How can a small protein grip a surface where an exposed strand edge and a few nonpolar side chains lie among charges of both signs? That was the problem posed by this site on an Asp23/Gls24 family envelope stress response protein from Spiroplasma.

Target sequence, possibly a single domain: MLDQAAYDAINNAVVTVPGVISFANCSAKSEAEIKTSDITRAVEVLSTDVTSRVKVHIILINGVNIRDVVNEVQIRVKYELEKIEQFVRNYIVDIAVDDLEII

Starting minibinder, 79 residues: QRIVFVFRDPSGRIYVLEFSDDGDYIYFRFFLAEFFEPDDEEPEEDEEDERRFELLLEEMERFFVELIRRRRRRRRRRR

Co-folded model of the target and the binder:
């Protein structure tokens, strides 16, 4: 469980990346549950003494270059998280794409 | 009924495609696992290796799209 400042940092990082539609609920059991605006449902956290590992679940637009979008999200999330910790805590960021929205 | 595909690109970055089917719902994820502490075994990246990996990624993305379409066809309508 992250504090609110960390969730806000992740949100700001993710919504700025072109191609990301929304967060994805990592516990979804049906298609109706996949899309979420509740970031706490989209972020999985594992922490050690000096390193936090987070996995952020997102939905992308079908047709984007998934590799490029995921790399950009990963870089921005890592930067924003480490910035709020004044670069004291290292973060390992995994990005999971749980759905593609076909428009 | 869990299948995991793991891919490493020429720069050492790891991509995972996970598929699981519990009979009611198809779970899948495509994600990049950051932060490998590779021993740099000195892979010599070249243009052909990068091209091969890009083709592999295209196949993975097509497979990912098909999994999404299959999930939509298998949604439960009622119980």
């Amino acid at each position: 469980m992250l504090d609110q400042a960390a969730y806000d940092a992740i949100n700001n990082a993710v919504v700025t990346v072109p191609g990301v539609i929304s967060f994805a609920n990592c516990s979804a059991k049906s298609e109706a549950e996949i899309k979420t605006s509740d970031i706490t449902r989209a972020v999985e956290v594992l922490s050690t003494d000096v390193t936090s590992r987070v996995k952020v679940h997102i939905i992308l637009i079908n047709g984007v270059n998934i590799r490029d979008v995921v790399n950009e999200v990963q870089i921005r999330v890592k930067y924003e998280l480490e910035k709020i910790e004044q670069f004291v805590r290292n973060y390992i960021v995994d990005i999971a794409v749980d759905d593609l929205e076909i428009i | 009924q869990r299948i995991v595909f793991v891919f490493r690109d020429p720069s050492g970055r790891i991509y995972v495609l996970e598929f699981s089917d519990d009979g009611d719902y198809i779970y899948f994820r495509f994600f990049l696992a950051e932060f490998f502490e590779p021993d740099d075994e000195e892979p010599e990246e070249d243009e052909e290796d990068e091209r091969r990996f890009e083709l592999l990624l295209e196949e993975m993305e097509r497979f990912f799209v098909e999994l999404i379409r299959r999930r939509r066809r298998r949604r439960r309508r009622r119980r």

All structures and binding changes here were computed by modelling each variant's interface, and none was measured.

At the start, the binder's third strand paired with the backbone of target Ile95 and Val97, while its helix ran past target Arg67, Ile66, Leu100 and Glu31. Each mutant was made from the baseline, the best design up to that point, and compared with it.

R72L replaced a helix arginine that lay against target Glu31 and formed a salt bridge with it. The binder showed a predicted loss in affinity relative to the baseline. The mutant could not be placed reliably, so the missing charge pair was only a plausible cause.

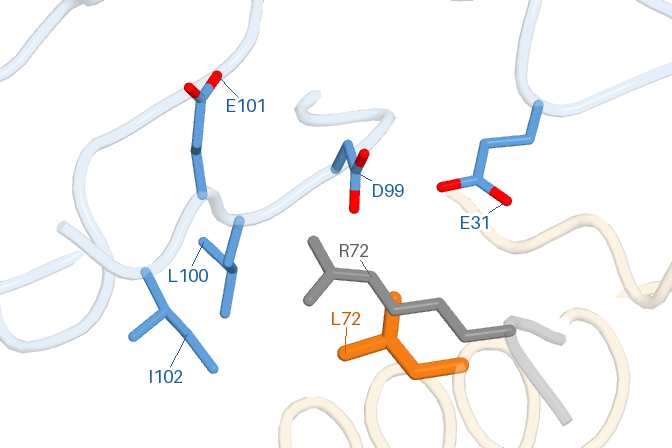
R72L near target Glu31, Asp99 and Ile102, with the old side chain gray, the new one orange and target residues blue. Throughout, dashed lines are the polar contacts of just the one model drawn; the text counts only contacts that most of the models share.

R72M exchanged the same partner of target Glu31 for a flexible, unbranched side chain. Modelled affinity decreased, again without a dependable pose. Together with the leucine result, this suggested that nonpolar bulk could not substitute for positive charge here.

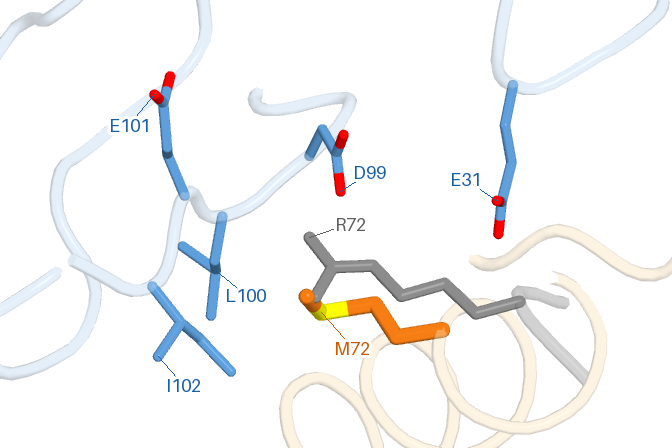
R72M beside target Glu31, Asp99 and Ile102.

R29M+F31T+E61M altered the third strand and helix. Binder Arg29 had contacted target Cys26, His57 and Asp98, binder Phe31 had covered target Lys55 and Ala96, and binder Glu61 had touched target Ile66. The combination made for a worse predicted binder. Its placement was uncertain, and the edits' effects could not be separated.

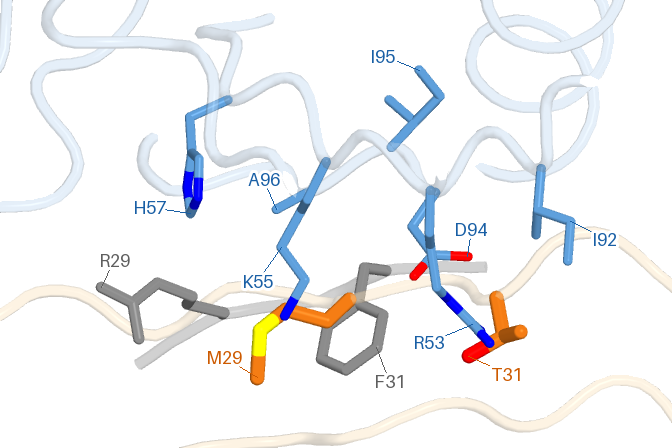
R29M and F31T laid onto the earlier pose, near target Lys55, His57 and Ala96.

Y25F+A33R+R72K changed a loop tyrosine resting on target Lys29 and Ser30, a strand alanine grazing target Arg53, Gln74 and Asp94, and the arginine paired with target Glu31. The binder showed a predicted gain in affinity and became the baseline. Its Phe25 extended the loop's packing to target Ala28 and Ile34, its Arg33 paired with target Asp94 despite the target's nearby Arg53, and its Lys72 bridged target Glu31 and Asp99. Binder Asp22 also acquired a salt bridge to target Lys29, while binder Asp9 lost one to target Arg67. Both packing and charge pairing may have contributed.

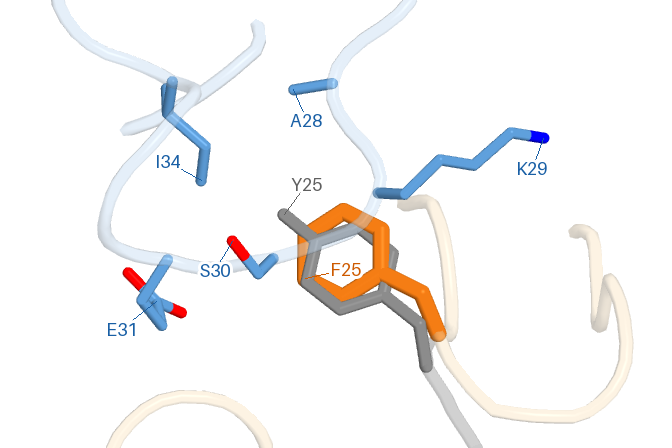
Y25F among target Ala28, Lys29, Ser30 and Ile34.

F31Q put an amide in place of the third-strand ring lying on target Ala96. Computed affinity increased greatly, and the edit was carried forward. Binder Gln31 preserved that contact and hydrogen-bonded to target Lys55, while binder Tyr15 and Glu34 gained hydrogen bonds to target Asn71 and Gln74, respectively. A neutral hydrogen-bond acceptor probably suited the lysine's charged tip better than a ring did.

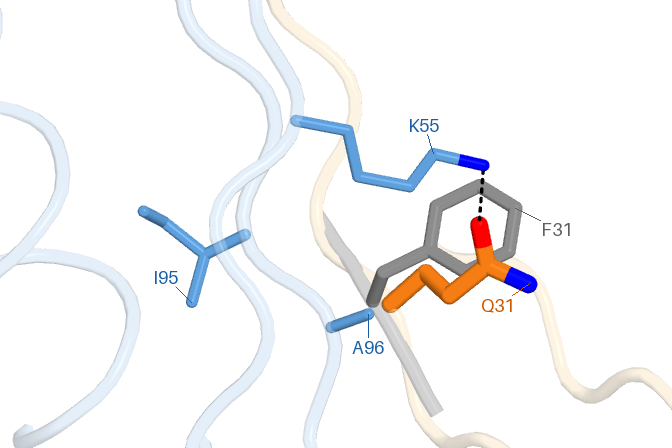
F31Q with target Lys55, Ile95 and Ala96.

Y27W+E54Y+K72P replaced a strand tyrosine bonded to the backbone of target Ala28, a helix glutamate paired with target Arg67, and the lysine bridging target Glu31 and Asp99. This made for a far worse binder in the model. The tryptophan found no lasting partner, and those salt bridges vanished. Proline may also have disturbed the helix, though its share was not isolated.

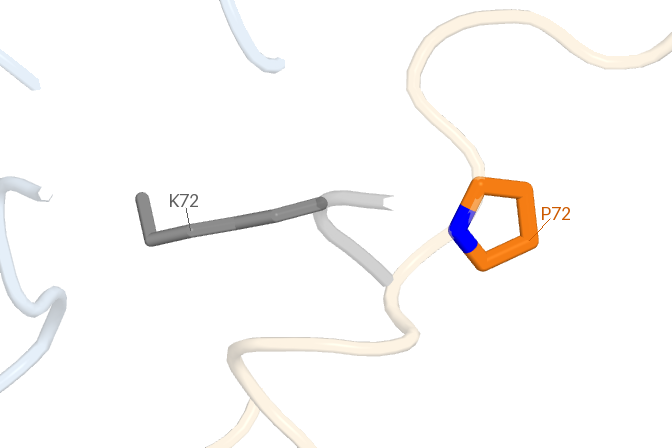
K72P, with the old binder laid onto the new pose.

R13N+F25Y+R33A shortened a second-strand residue hydrogen-bonded to target Asn71, and reverted the residues facing the target's Lys29 loop and Asp94. The binder showed a large predicted loss in affinity. Its Asn13 held no stable contact, and its Tyr25 and Ala33 only brushed the target. Any of these weakened contacts could have mattered.

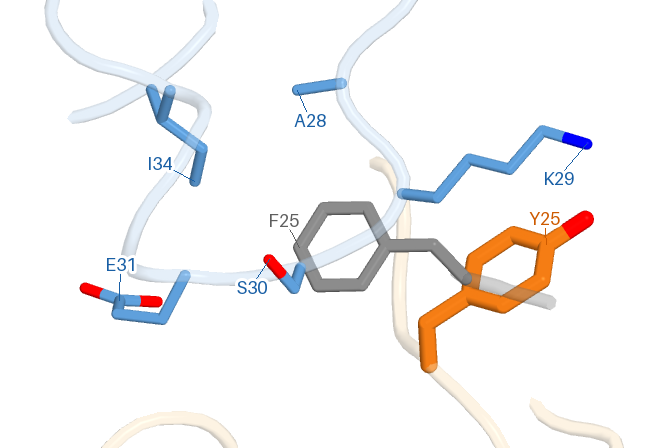
F25Y near target Lys29, Ser30, Glu31 and Ile34.

R71P removed a helix arginine that bridged target Glu31 and Asp99 and bonded to the backbone of target Asp98. Expected affinity fell sharply, and no trustworthy pose emerged. Proline has neither a charge nor a backbone amide hydrogen, so it probably cost both the pairing and local helical structure.

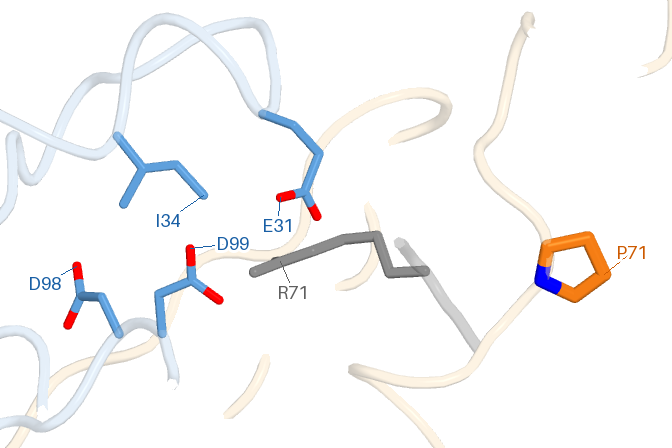
R71P laid onto the earlier pose, beside target Glu31, Asp98 and Asp99.

D22Q neutralized and lengthened the loop residue paired with target Lys29. It made for a much worse predicted binder. The glutamine made no persistent contact. The lost charge pair may have mattered, but so may aspartate's ability to shape a tight turn.

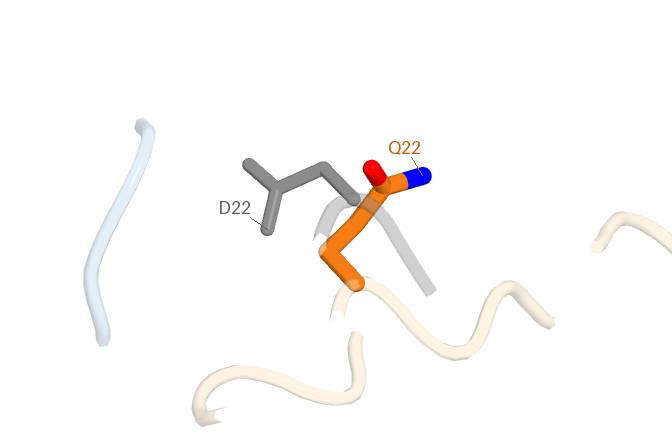
D22Q, with the old binder superimposed on the new pose.

L32Y+R33M+I68K changed a strand leucine seated on target Val70, Asn71 and Gln74, the arginine against target Asp94, and a helix isoleucine skimming target Asp98 through Leu100. The binder showed a steep loss in computed affinity and could not be positioned with confidence. Crowding by tyrosine beside the paired strands was one untested explanation.

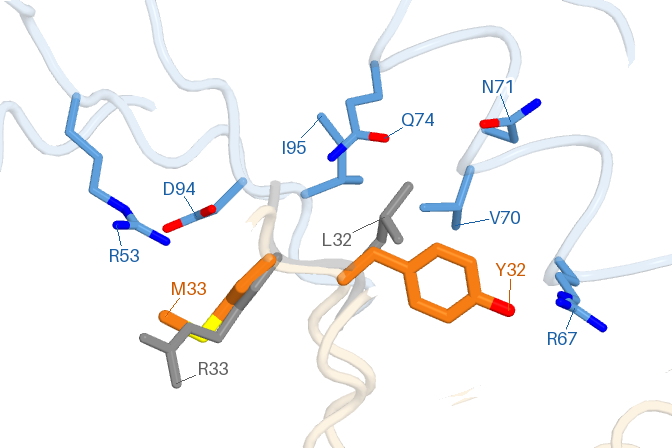
L32Y and R33M near target Arg53, Val70, Gln74 and Asp94.

L57M exchanged a helix leucine that leaned on target Arg67. Predicted affinity increased, and this mutant became the baseline. Methionine touched the same arginine. Its flexibility may have improved the fit, but the contacts did not explain the gain.

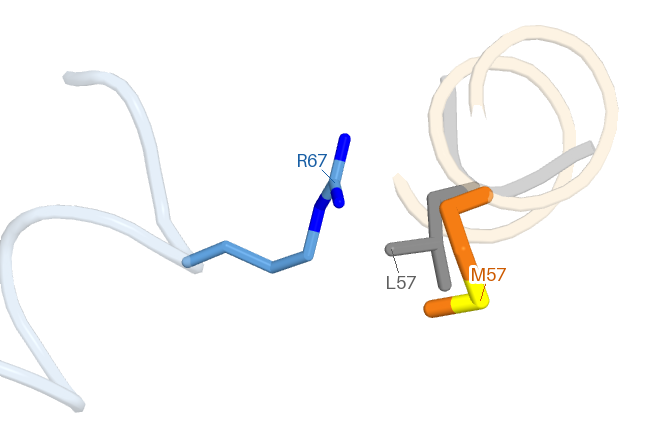
L57M beside target Arg67.

Y15N+E34R+F35M replaced a second-strand tyrosine contacting target Arg67 and Asn71, a loop glutamate engaging target Lys78 and Ile92 through Asp94, and a loop phenylalanine with no regular partner. The result was a far worse binder by prediction. None of the new residues held on to the target, and binder Leu32 lost its packing against target Asn71 and Gln74. Reversing the charge opposite the lysine plausibly contributed.

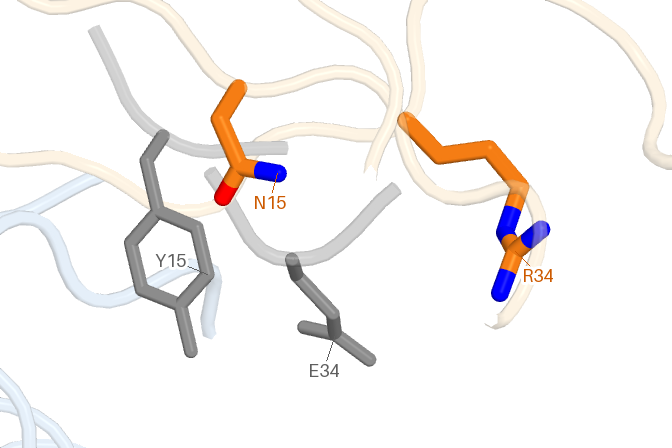
E34R and Y15N, with the old binder laid onto the new pose.

R29Y+F35I+V65L changed the same free phenylalanine, a helix valine touching target Leu100, and the strand arginine that bonded to the backbone of target Cys26, lay on target His57 and paired with target Asp98. The binder showed a large modelled loss in affinity, with no reliable placement. Tyrosine could not supply arginine's salt bridge, a possible cause that remained entangled with the other edits.

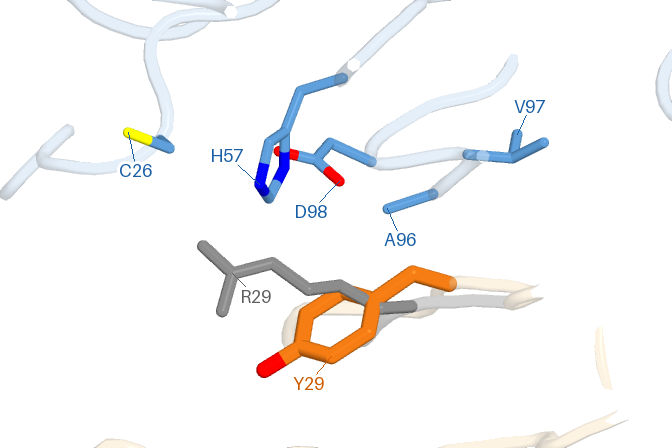
R29Y among target Cys26, His57 and Asp98.

R13H acted alone on the second-strand arginine hydrogen-bonded to target Asn71. Predicted affinity decreased greatly. Histidine scarcely reached the asparagine, and several contacts elsewhere lapsed. As with the earlier asparagine substitution, the side chain seemed too short.

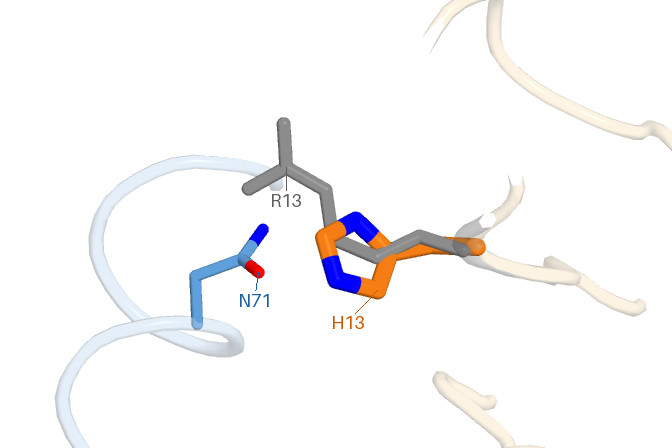
R13H beside target Asn71.

F25H put a smaller, polar ring where the binder's loop covered target Lys29, Ser30, Glu31 and Ile34. It made for a far worse computed binder. Histidine did not settle on that patch, and binder Tyr27 and Arg29 lost their hydrogen bonds to the target backbone. The nonpolar ring had probably steadied this whole region.

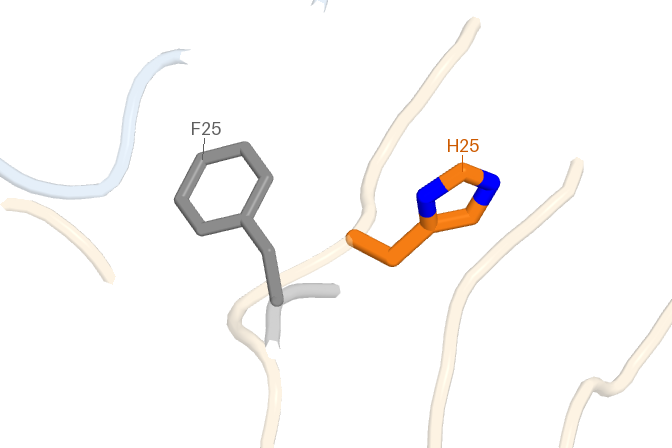
F25H, with the old binder overlaid on the new pose.

R13Q+F25S+Q31E changed the partner of target Asn71, that same loop ring, and the amide bonded to target Lys55. The binder showed a large loss in expected affinity. Its Gln13 only grazed target Gln74, and its Ser25 had no lasting contact. Binder Glu31 formed a salt bridge with target Lys55 but sat near target Asp94, where repulsion may have offset the benefit.

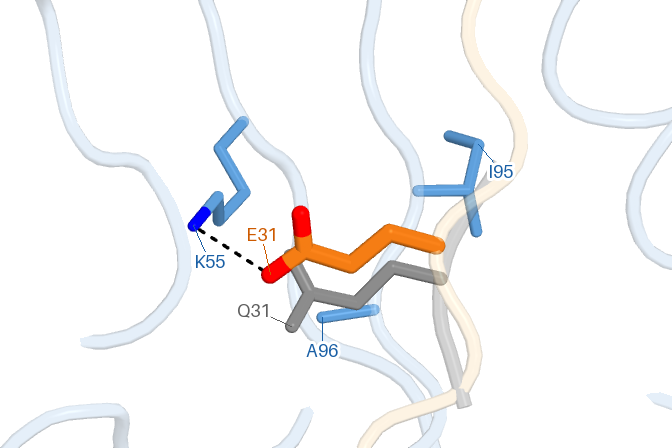
Q31E with target Lys55, Ile95 and Ala96.

E61W placed a large aromatic group at a helix position paired with target Arg67. Modelled affinity dropped steeply. Tryptophan lay against target Ile66 and Leu100, while binder Phe30 lost contact with target Arg67. The added nonpolar packing apparently could not replace the original arrangement, even though binder Asp9 now paired with that arginine.

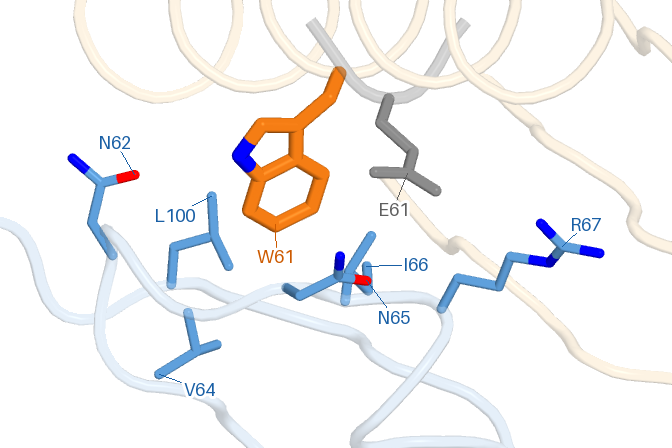
E61W among target Ile66, Arg67 and Leu100.

F28V+F35D+R79Q changed a strand phenylalanine in glancing contact with target Val97 and Asp98, along with a loop residue and the terminal residue, neither of which engaged the target steadily. This made for a better predicted binder, and the edits were kept. The new residues were no more involved than the old. Binder Tyr27 traded its hydrogen bond to target Ala28 for packing on target Lys29, and binder Asp22 lost its salt bridge, suggesting that this pair was dispensable. The contacts left the gain unexplained.

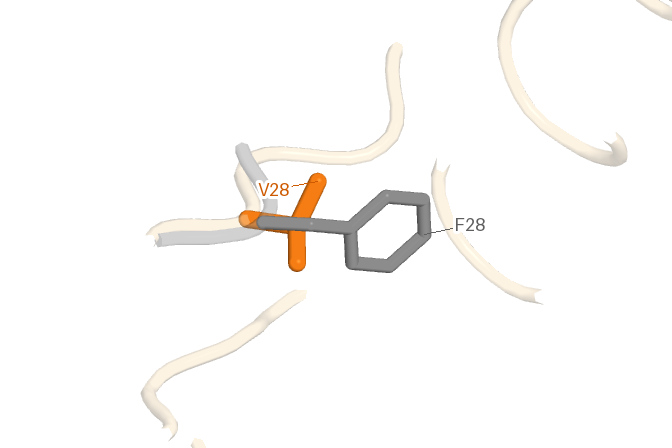
Close-up of F28V.

The best design carried Y25F+F28V+F31Q+A33R+F35D+L57M+R72K+R79Q. It had a confidently modelled interface and was predicted to bind far better than the start.

Final sequence: QRIVFVFRDPSGRIYVLEFSDDGDFIYVRFQLREDFEPDDEEPEEDEEDERRFELLMEEMERFFVELIRRRKRRRRRRQ

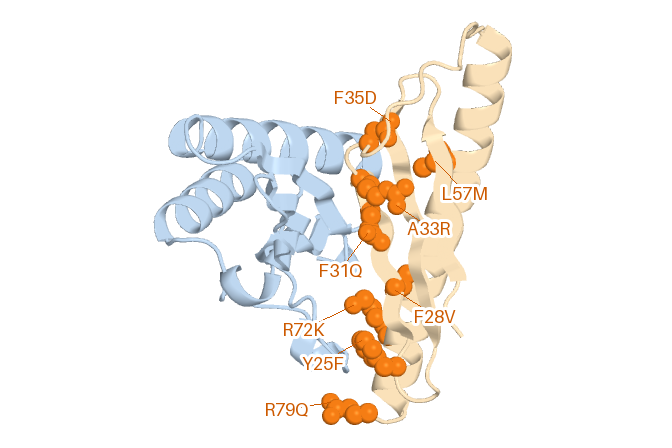
The final complex, with the target pale blue, the binder pale orange and side chains that differ from the start as orange spheres.

The predictions favored a binder strand whose Phe30 and Leu32 paired with the backbone of target Val97 and Ile95 while covering target Ile66 and Val70. Binder Phe64 and Val65 extended this nonpolar surface over target Leu100. Single edits supported a neutral amide at binder position 31 for target Lys55, a nonpolar ring at 25 for the patch around target Ile34, methionine at 57 against target Arg67, a long hydrogen-bond donor at 13 for target Asn71, and aspartate in the loop at 22.

Around that core, the predictions favored complementary charge: binder glutamates at 54 and 61 for target Arg67 and at 34 for target Lys78, arginine at 29 for target Asp98, and basic residues at 71 and 72 for target Glu31 and Asp99. Support for positions 29, 34 and 54 came only from contacts and combined edits. The models disfavored trading salt bridges for nonpolar bulk, putting proline in the helix, shortening binder Arg13, and making binder Phe25 polar.